The chemical problem at this site is how to cover exposed nonpolar side chains that lie among acidic residues and polar backbone groups. The target is a THAP-type domain-containing protein from Nymphalidae, and the binder is a 75-residue minibinder that meets it with two helices. All structures and outcomes here are computed predictions rather than measurements.

Target sequence: MSFSQGLIKMKENDDSRAKSTPIAMVAPELKQNTDDTEITKTCAVLGCEESKNIDSELFFRFPEDANLRQIWTDLTGRNNWTPTDYSYICVQHFSVDCFECNADNMVVLNSKAVPSLKLPKHVLEVIFLSV

Starting binder, the first lead: QEEEEEEEELAAKLEKMKEMFISLIKMFAKFFKAAEKGNPKAIKKAFKKFKRNIKLLAFFIKQLKEEIKELAKKQ

## Trial 1

The variant p.Ala12Tyr/p.Asn53Tyr/p.Lys55Tyr scores far below the starting design. On binder helix 2, Asn53 hydrogen-bonds to the backbone of target Asn105 and Val107, and Lys55 forms salt bridges with target Asp55 and Glu57. The tyrosines lose these bonds and the pose shifts, probably outweighing Tyr12's closer contact with target Asp97.

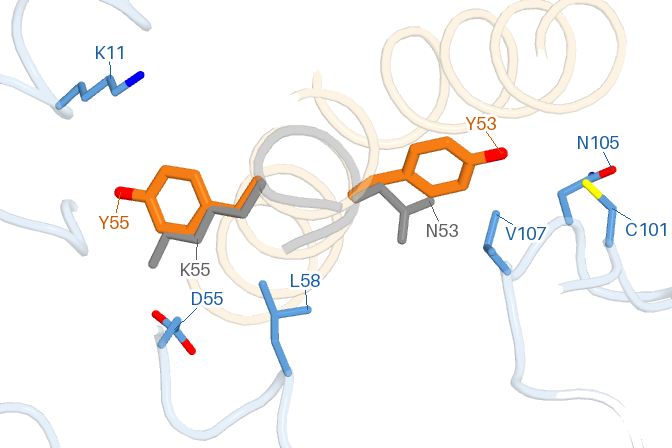
Mutations p.Asn53Tyr/p.Lys55Tyr near target Asp55, Asn105 and Val107, with old side chains gray, new ones orange and target residues blue. The close-ups each come from a single predicted structure, whose polar contacts are dashed; the text counts only contacts that most of the models share.

## Trial 2

With p.Met27Gln/p.Gln63Arg, predicted binding is essentially unchanged, and the current lead stays. Gln27 gives up contact with target Met106 but hydrogen-bonds to the backbone of target Asn105, while Arg63 bonds to the target backbone at Gln92 and Phe94. These bonds may only repay the cost of displacing water.

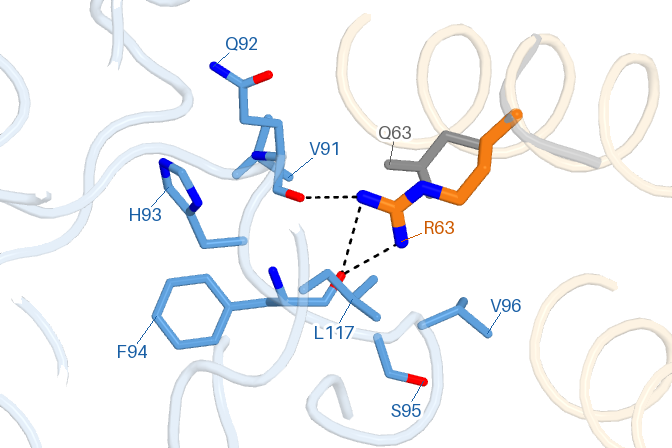
Mutation p.Gln63Arg near target Gln92 and Phe94.

## Trial 3

The combination p.Met20Trp/p.Asn53Ser/p.Phe60Tyr is predicted to impair binding. Trp20 keeps methionine's partners, and Tyr60 adds a hydrogen bond to the backbone of target Phe94. However, the shorter Ser53 bonds only to target Val107, and binder Arg52 loses its bond to that residue, which may cancel the gain.

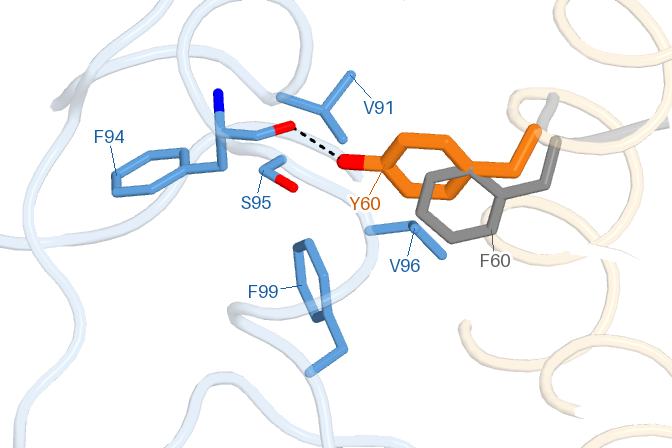
Mutation p.Phe60Tyr near target Phe94, Val96 and Phe99.

## Trial 4

A design carrying p.Lys30Asp/p.Arg52Gln/p.Asn53Glu is expected to be a weaker binder. Position 52 loses its hydrogen bond to target Val107, and position 53 its bond to target Asn105; position 30 remains peripheral. Each mutation also makes the binder more negative, a likely disadvantage against an acidic surface.

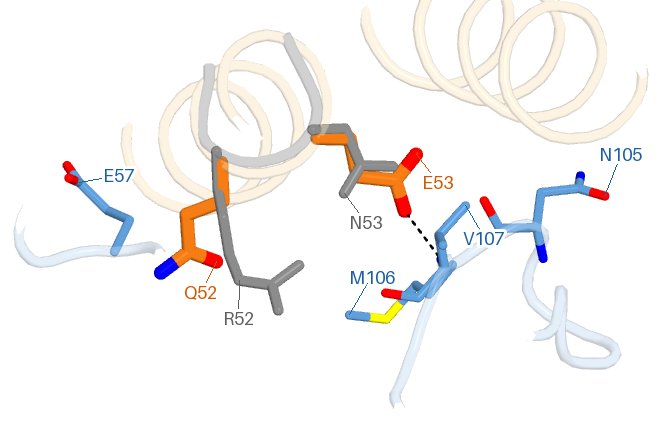
Mutations p.Arg52Gln/p.Asn53Glu near target Glu57, Asn105 and Val107.

## Trial 5

Together, p.Lys49Ser/p.Leu56Gln/p.Phe60Leu score well below the current lead. Ser49 still touches target Met106, but polar Gln56 loses target Val107, and the smaller Leu60 keeps target Phe99 while losing Val91 and Val96. Poorer coverage of the nonpolar patch is a plausible cause.

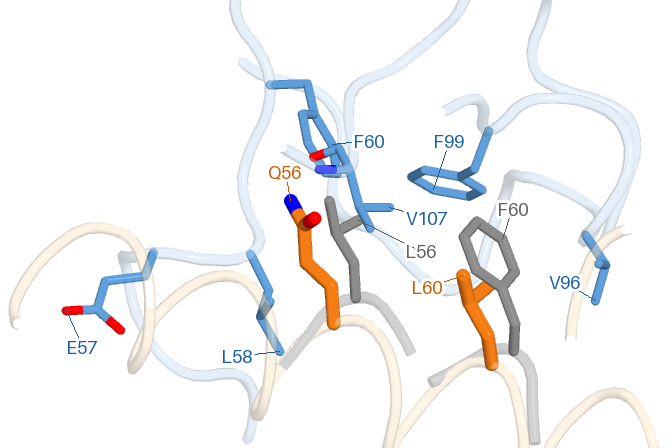
Mutations p.Leu56Gln/p.Phe60Leu near target Leu58, Phe99 and Val107.

## Trial 6

For p.Lys16Glu/p.Asn53Ser/p.Phe60Ile, the prediction is greatly impaired binding. Glu16 loses lysine's hydrogen bond to the backbone of target Phe99 and brings negative charge near target Asp97. Ser53 makes neither of asparagine's bonds, and Ile60 no longer reaches target Val91, so both helices lose attachments.

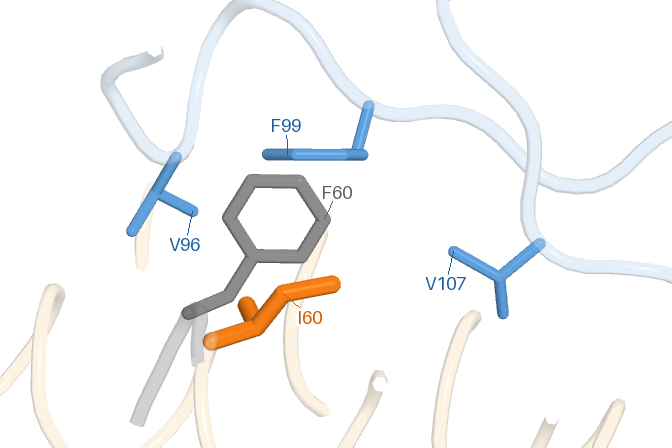
Mutation p.Phe60Ile near target Val96 and Phe99.

## Trial 7

The variant p.Glu19Trp/p.Leu56Ser/p.Phe59Met is expected to be a much weaker binder. It cannot be placed reliably on the target, so its contacts are unknown. In the current lead, Glu19 is peripheral, Leu56 rests against target Leu58 and Val107, and Phe59 covers target Val91 and Gln92. Disturbing that packing may be responsible.

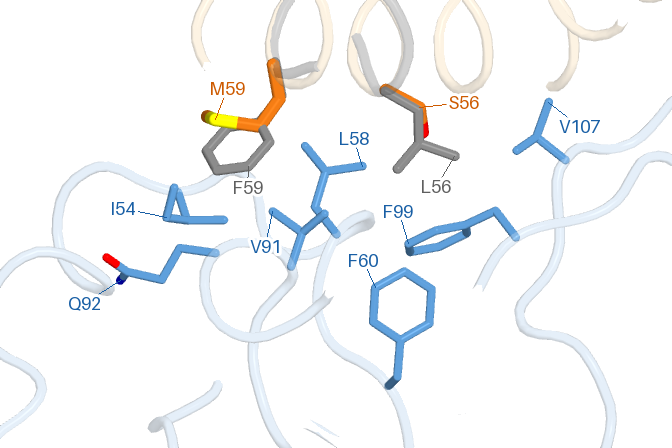
Mutations p.Leu56Ser/p.Phe59Met overlaid on the earlier pose, near target Leu58, Val91 and Val107.

## Trial 8

The pair p.Lys26Tyr/p.Lys55Ala scores below the current lead. Tyr26 touches target Asn105 as lysine does. Ala55 retains contact with target Leu58 but cannot pair with the carboxylates of target Asp55 and Glu57, making the lost salt bridges the likelier explanation.

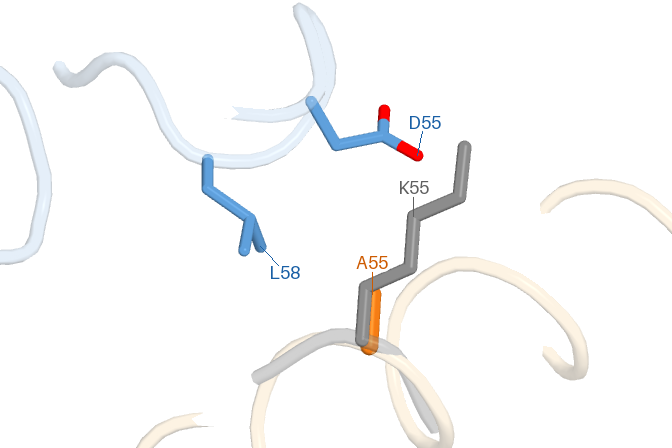
Mutation p.Lys55Ala near target Asp55 and Leu58.

## Trial 9

Introducing p.Glu19Ser/p.Leu56Ile/p.Phe59Tyr leaves predicted binding about level, and the mutations are not kept. Ile56 and Tyr59 retain their predecessors' partners, while Ser19 only grazes target Cys101. The site appears to tolerate swaps that keep binder position 56 aliphatic and 59 aromatic.

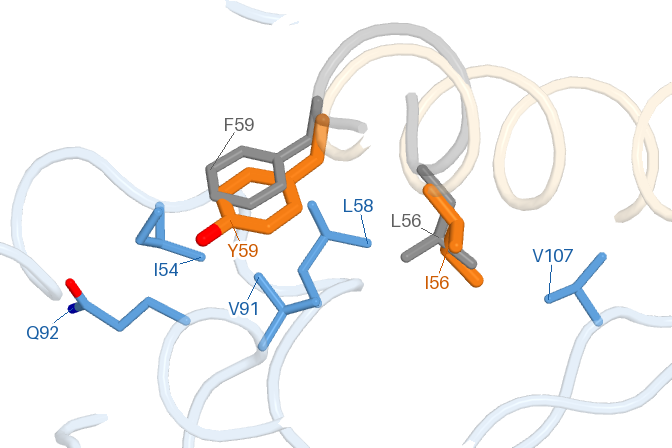
Mutations p.Leu56Ile/p.Phe59Tyr near target Leu58, Val91 and Gln92.

## Trial 10

The mutations p.Met20Leu/p.Lys49Leu/p.Arg52Met are predicted to impair binding. Leu20 keeps target Val107 but loses Val96 and Phe99, perhaps through shorter reach. Leu49 still meets target Met106, whereas Met52 loses that contact and, lacking arginine's donor groups, the hydrogen bond to target Val107.

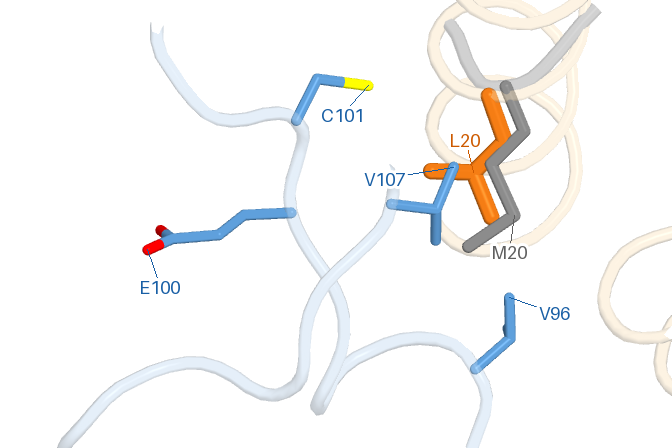
Mutation p.Met20Leu near target Val96 and Val107.

## Trial 11

The pair p.Ser23Ala/p.Ala58Thr scores above the current lead and replaces it. On helix 1, Ala23 still sits against target Cys101 and Asn105, although serine's hydrogen bond to the latter is gone. Binder position 58 makes no lasting target contact before or after. The contacts do not explain the gain; alanine's preference for helices might contribute.

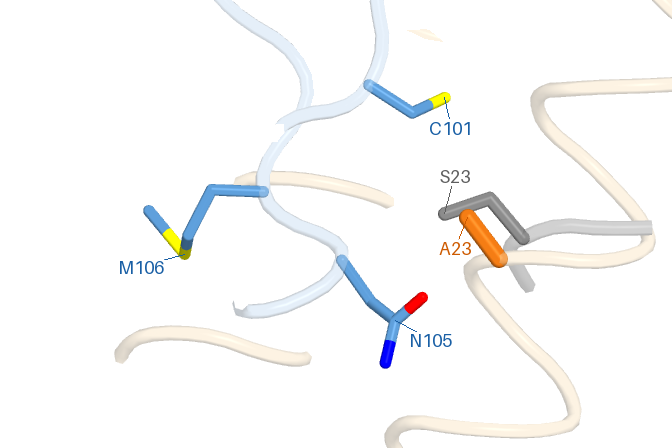
Mutation p.Ser23Ala near target Cys101 and Asn105.

## Trial 12

The combination p.Ala12Arg/p.Met20Phe/p.Phe60Gln is predicted to improve binding, and all three mutations join the current lead. Phe20 keeps target Phe99 and Val107, gives up Val96, and extends along the target strand to Glu100 and Cys101. Gln60 retains only target Val96, which binder Met17 now also touches. Arg12 merely brushes target Asp97, but binder Lys16 gains a bond to that residue's backbone. The new ring at 20 may compensate for the one removed at 60, though no variant separates these effects.

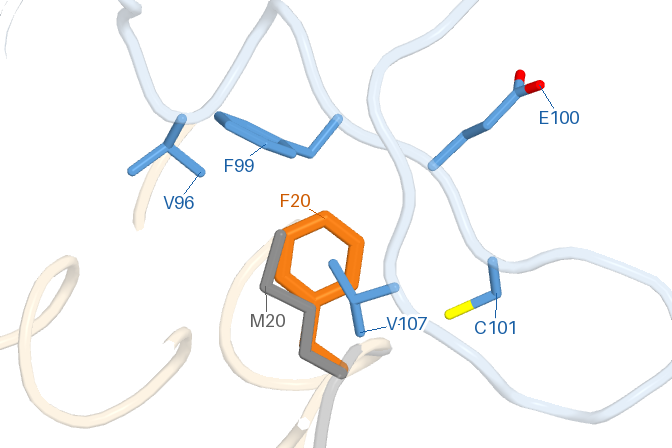
Mutation p.Met20Phe near target Phe99, Glu100, Cys101 and Val107.

## Trial 13

With p.Ala23Pro/p.Asn53Ile/p.Phe59Ile, the design scores far below the current lead. Ile53 cannot make asparagine's side-chain hydrogen bonds, and Ile59 keeps target Val91 but loses Ile54 and Gln92. Pro23 regains contact with target Cys101, yet proline lacks a backbone NH and may strain helix 1.

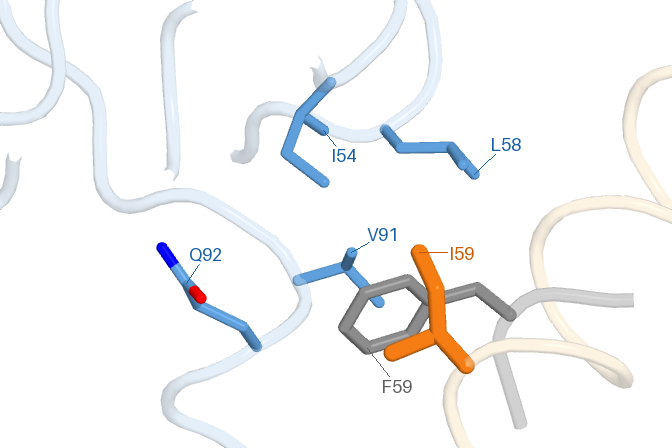
Mutation p.Phe59Ile near target Ile54, Val91 and Gln92.

## Trial 14

The variant p.Arg52Tyr/p.Gln63Phe is expected to be a weaker binder. Tyr52 preserves arginine's contacts, including the backbone bond, and adds target Leu58, but removes a positive charge beside target Glu57. Phe63 exchanges a hydrogen bond to target Phe94 for contact with target Leu117 and Lys118. Either polar loss could outweigh the added packing.

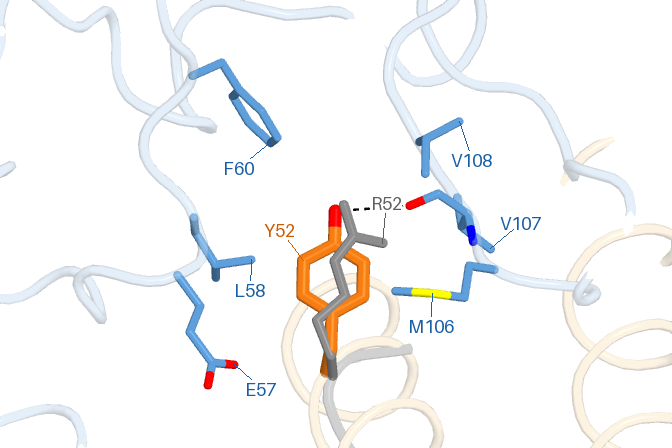
Mutation p.Arg52Tyr near target Glu57, Leu58 and Met106.

## Trial 15

Making p.Asn53Thr/p.Gln63Arg impairs predicted binding. Thr53 loses the bonds to target Asn105 and Val107, and binder Lys55 loses its salt bridge to target Glu57. Arg63 bonds to target Gln92 and Phe94, as in the neutral trial 2, so suspicion falls mainly on Thr53.

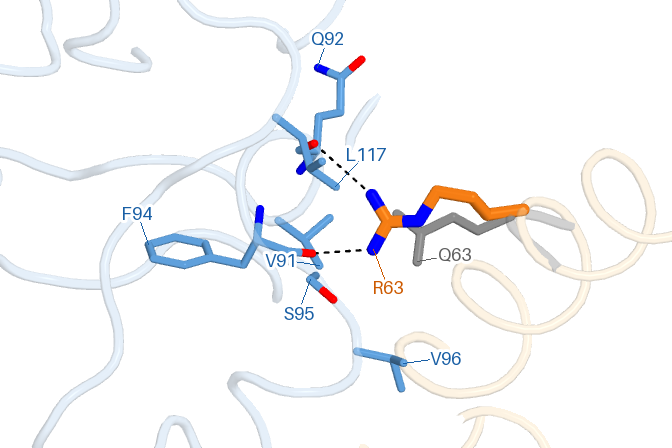
Mutation p.Gln63Arg near target Gln92, Phe94 and Val96.

## Trial 16

Together, p.Glu9Phe/p.Lys13Trp/p.Gln60Glu score far below the current lead. Phe9 removes a like charge near target Asp97 but finds no stable partner, and position 13 moves from target Asp97 to Val96. Glu60 places a carboxylate against that same valine, probably at a cost in solvation. The pose shifts, and binder Lys16 loses its bond to target Asp97.

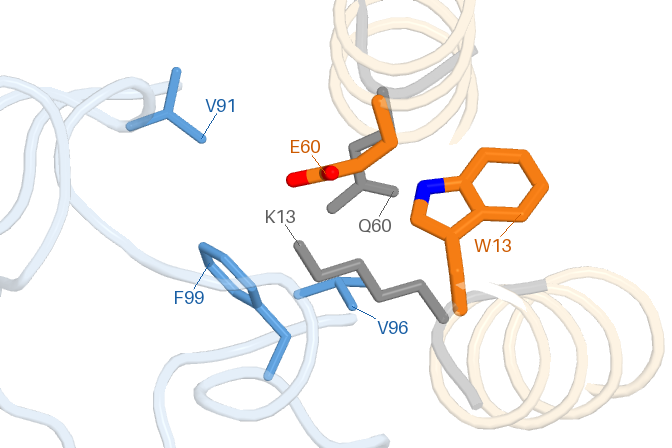
Mutations p.Lys13Trp/p.Gln60Glu near target Val91, Val96 and Phe99.

## What this target wants

The best design overall comes from trial 12. It carries p.Ala12Arg/p.Met20Phe/p.Ser23Ala/p.Ala58Thr/p.Phe60Gln, scores above the start, and has a confidently predicted interface.

Final binder: QEEEEEEEELARKLEKMKEFFIALIKMFAKFFKAAEKGNPKAIKKAFKKFKRNIKLLTFQIKQLKEEIKELAKKQ

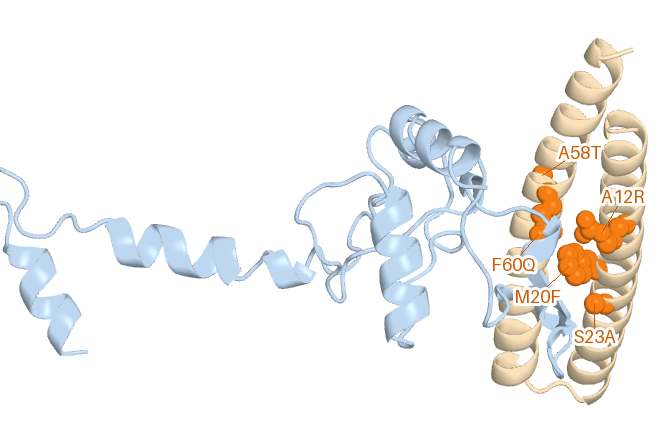
The final complex, with the target pale blue, the binder pale orange and side chains that differ from the start as orange spheres.

The predictions favor nonpolar packing bordered by hydrogen bonds to the target backbone, although every trial combines mutations, so individual roles are inferred. For packing, they favor phenylalanine at binder position 20 against the target strands, an aliphatic residue at 56 against target Leu58 and Val107, and an aromatic ring at 59 over target Val91 and Gln92. Alanine suits binder position 23, and glutamine is acceptable at 60 alongside Phe20.

Among the binder's polar residues, they favor Asn53, which bonds to the backbone of target Asn105 and Val107; every variant replacing it scores lower. They also favor positive side chains at binder positions 16, 52 and 55, near target Asp97, Glu57 and Asp55. The changes to avoid are new acidic residues at the interface, polar residues at binder position 56, proline within a helix, and trading the bonds of Asn53 or Lys55 for bulk.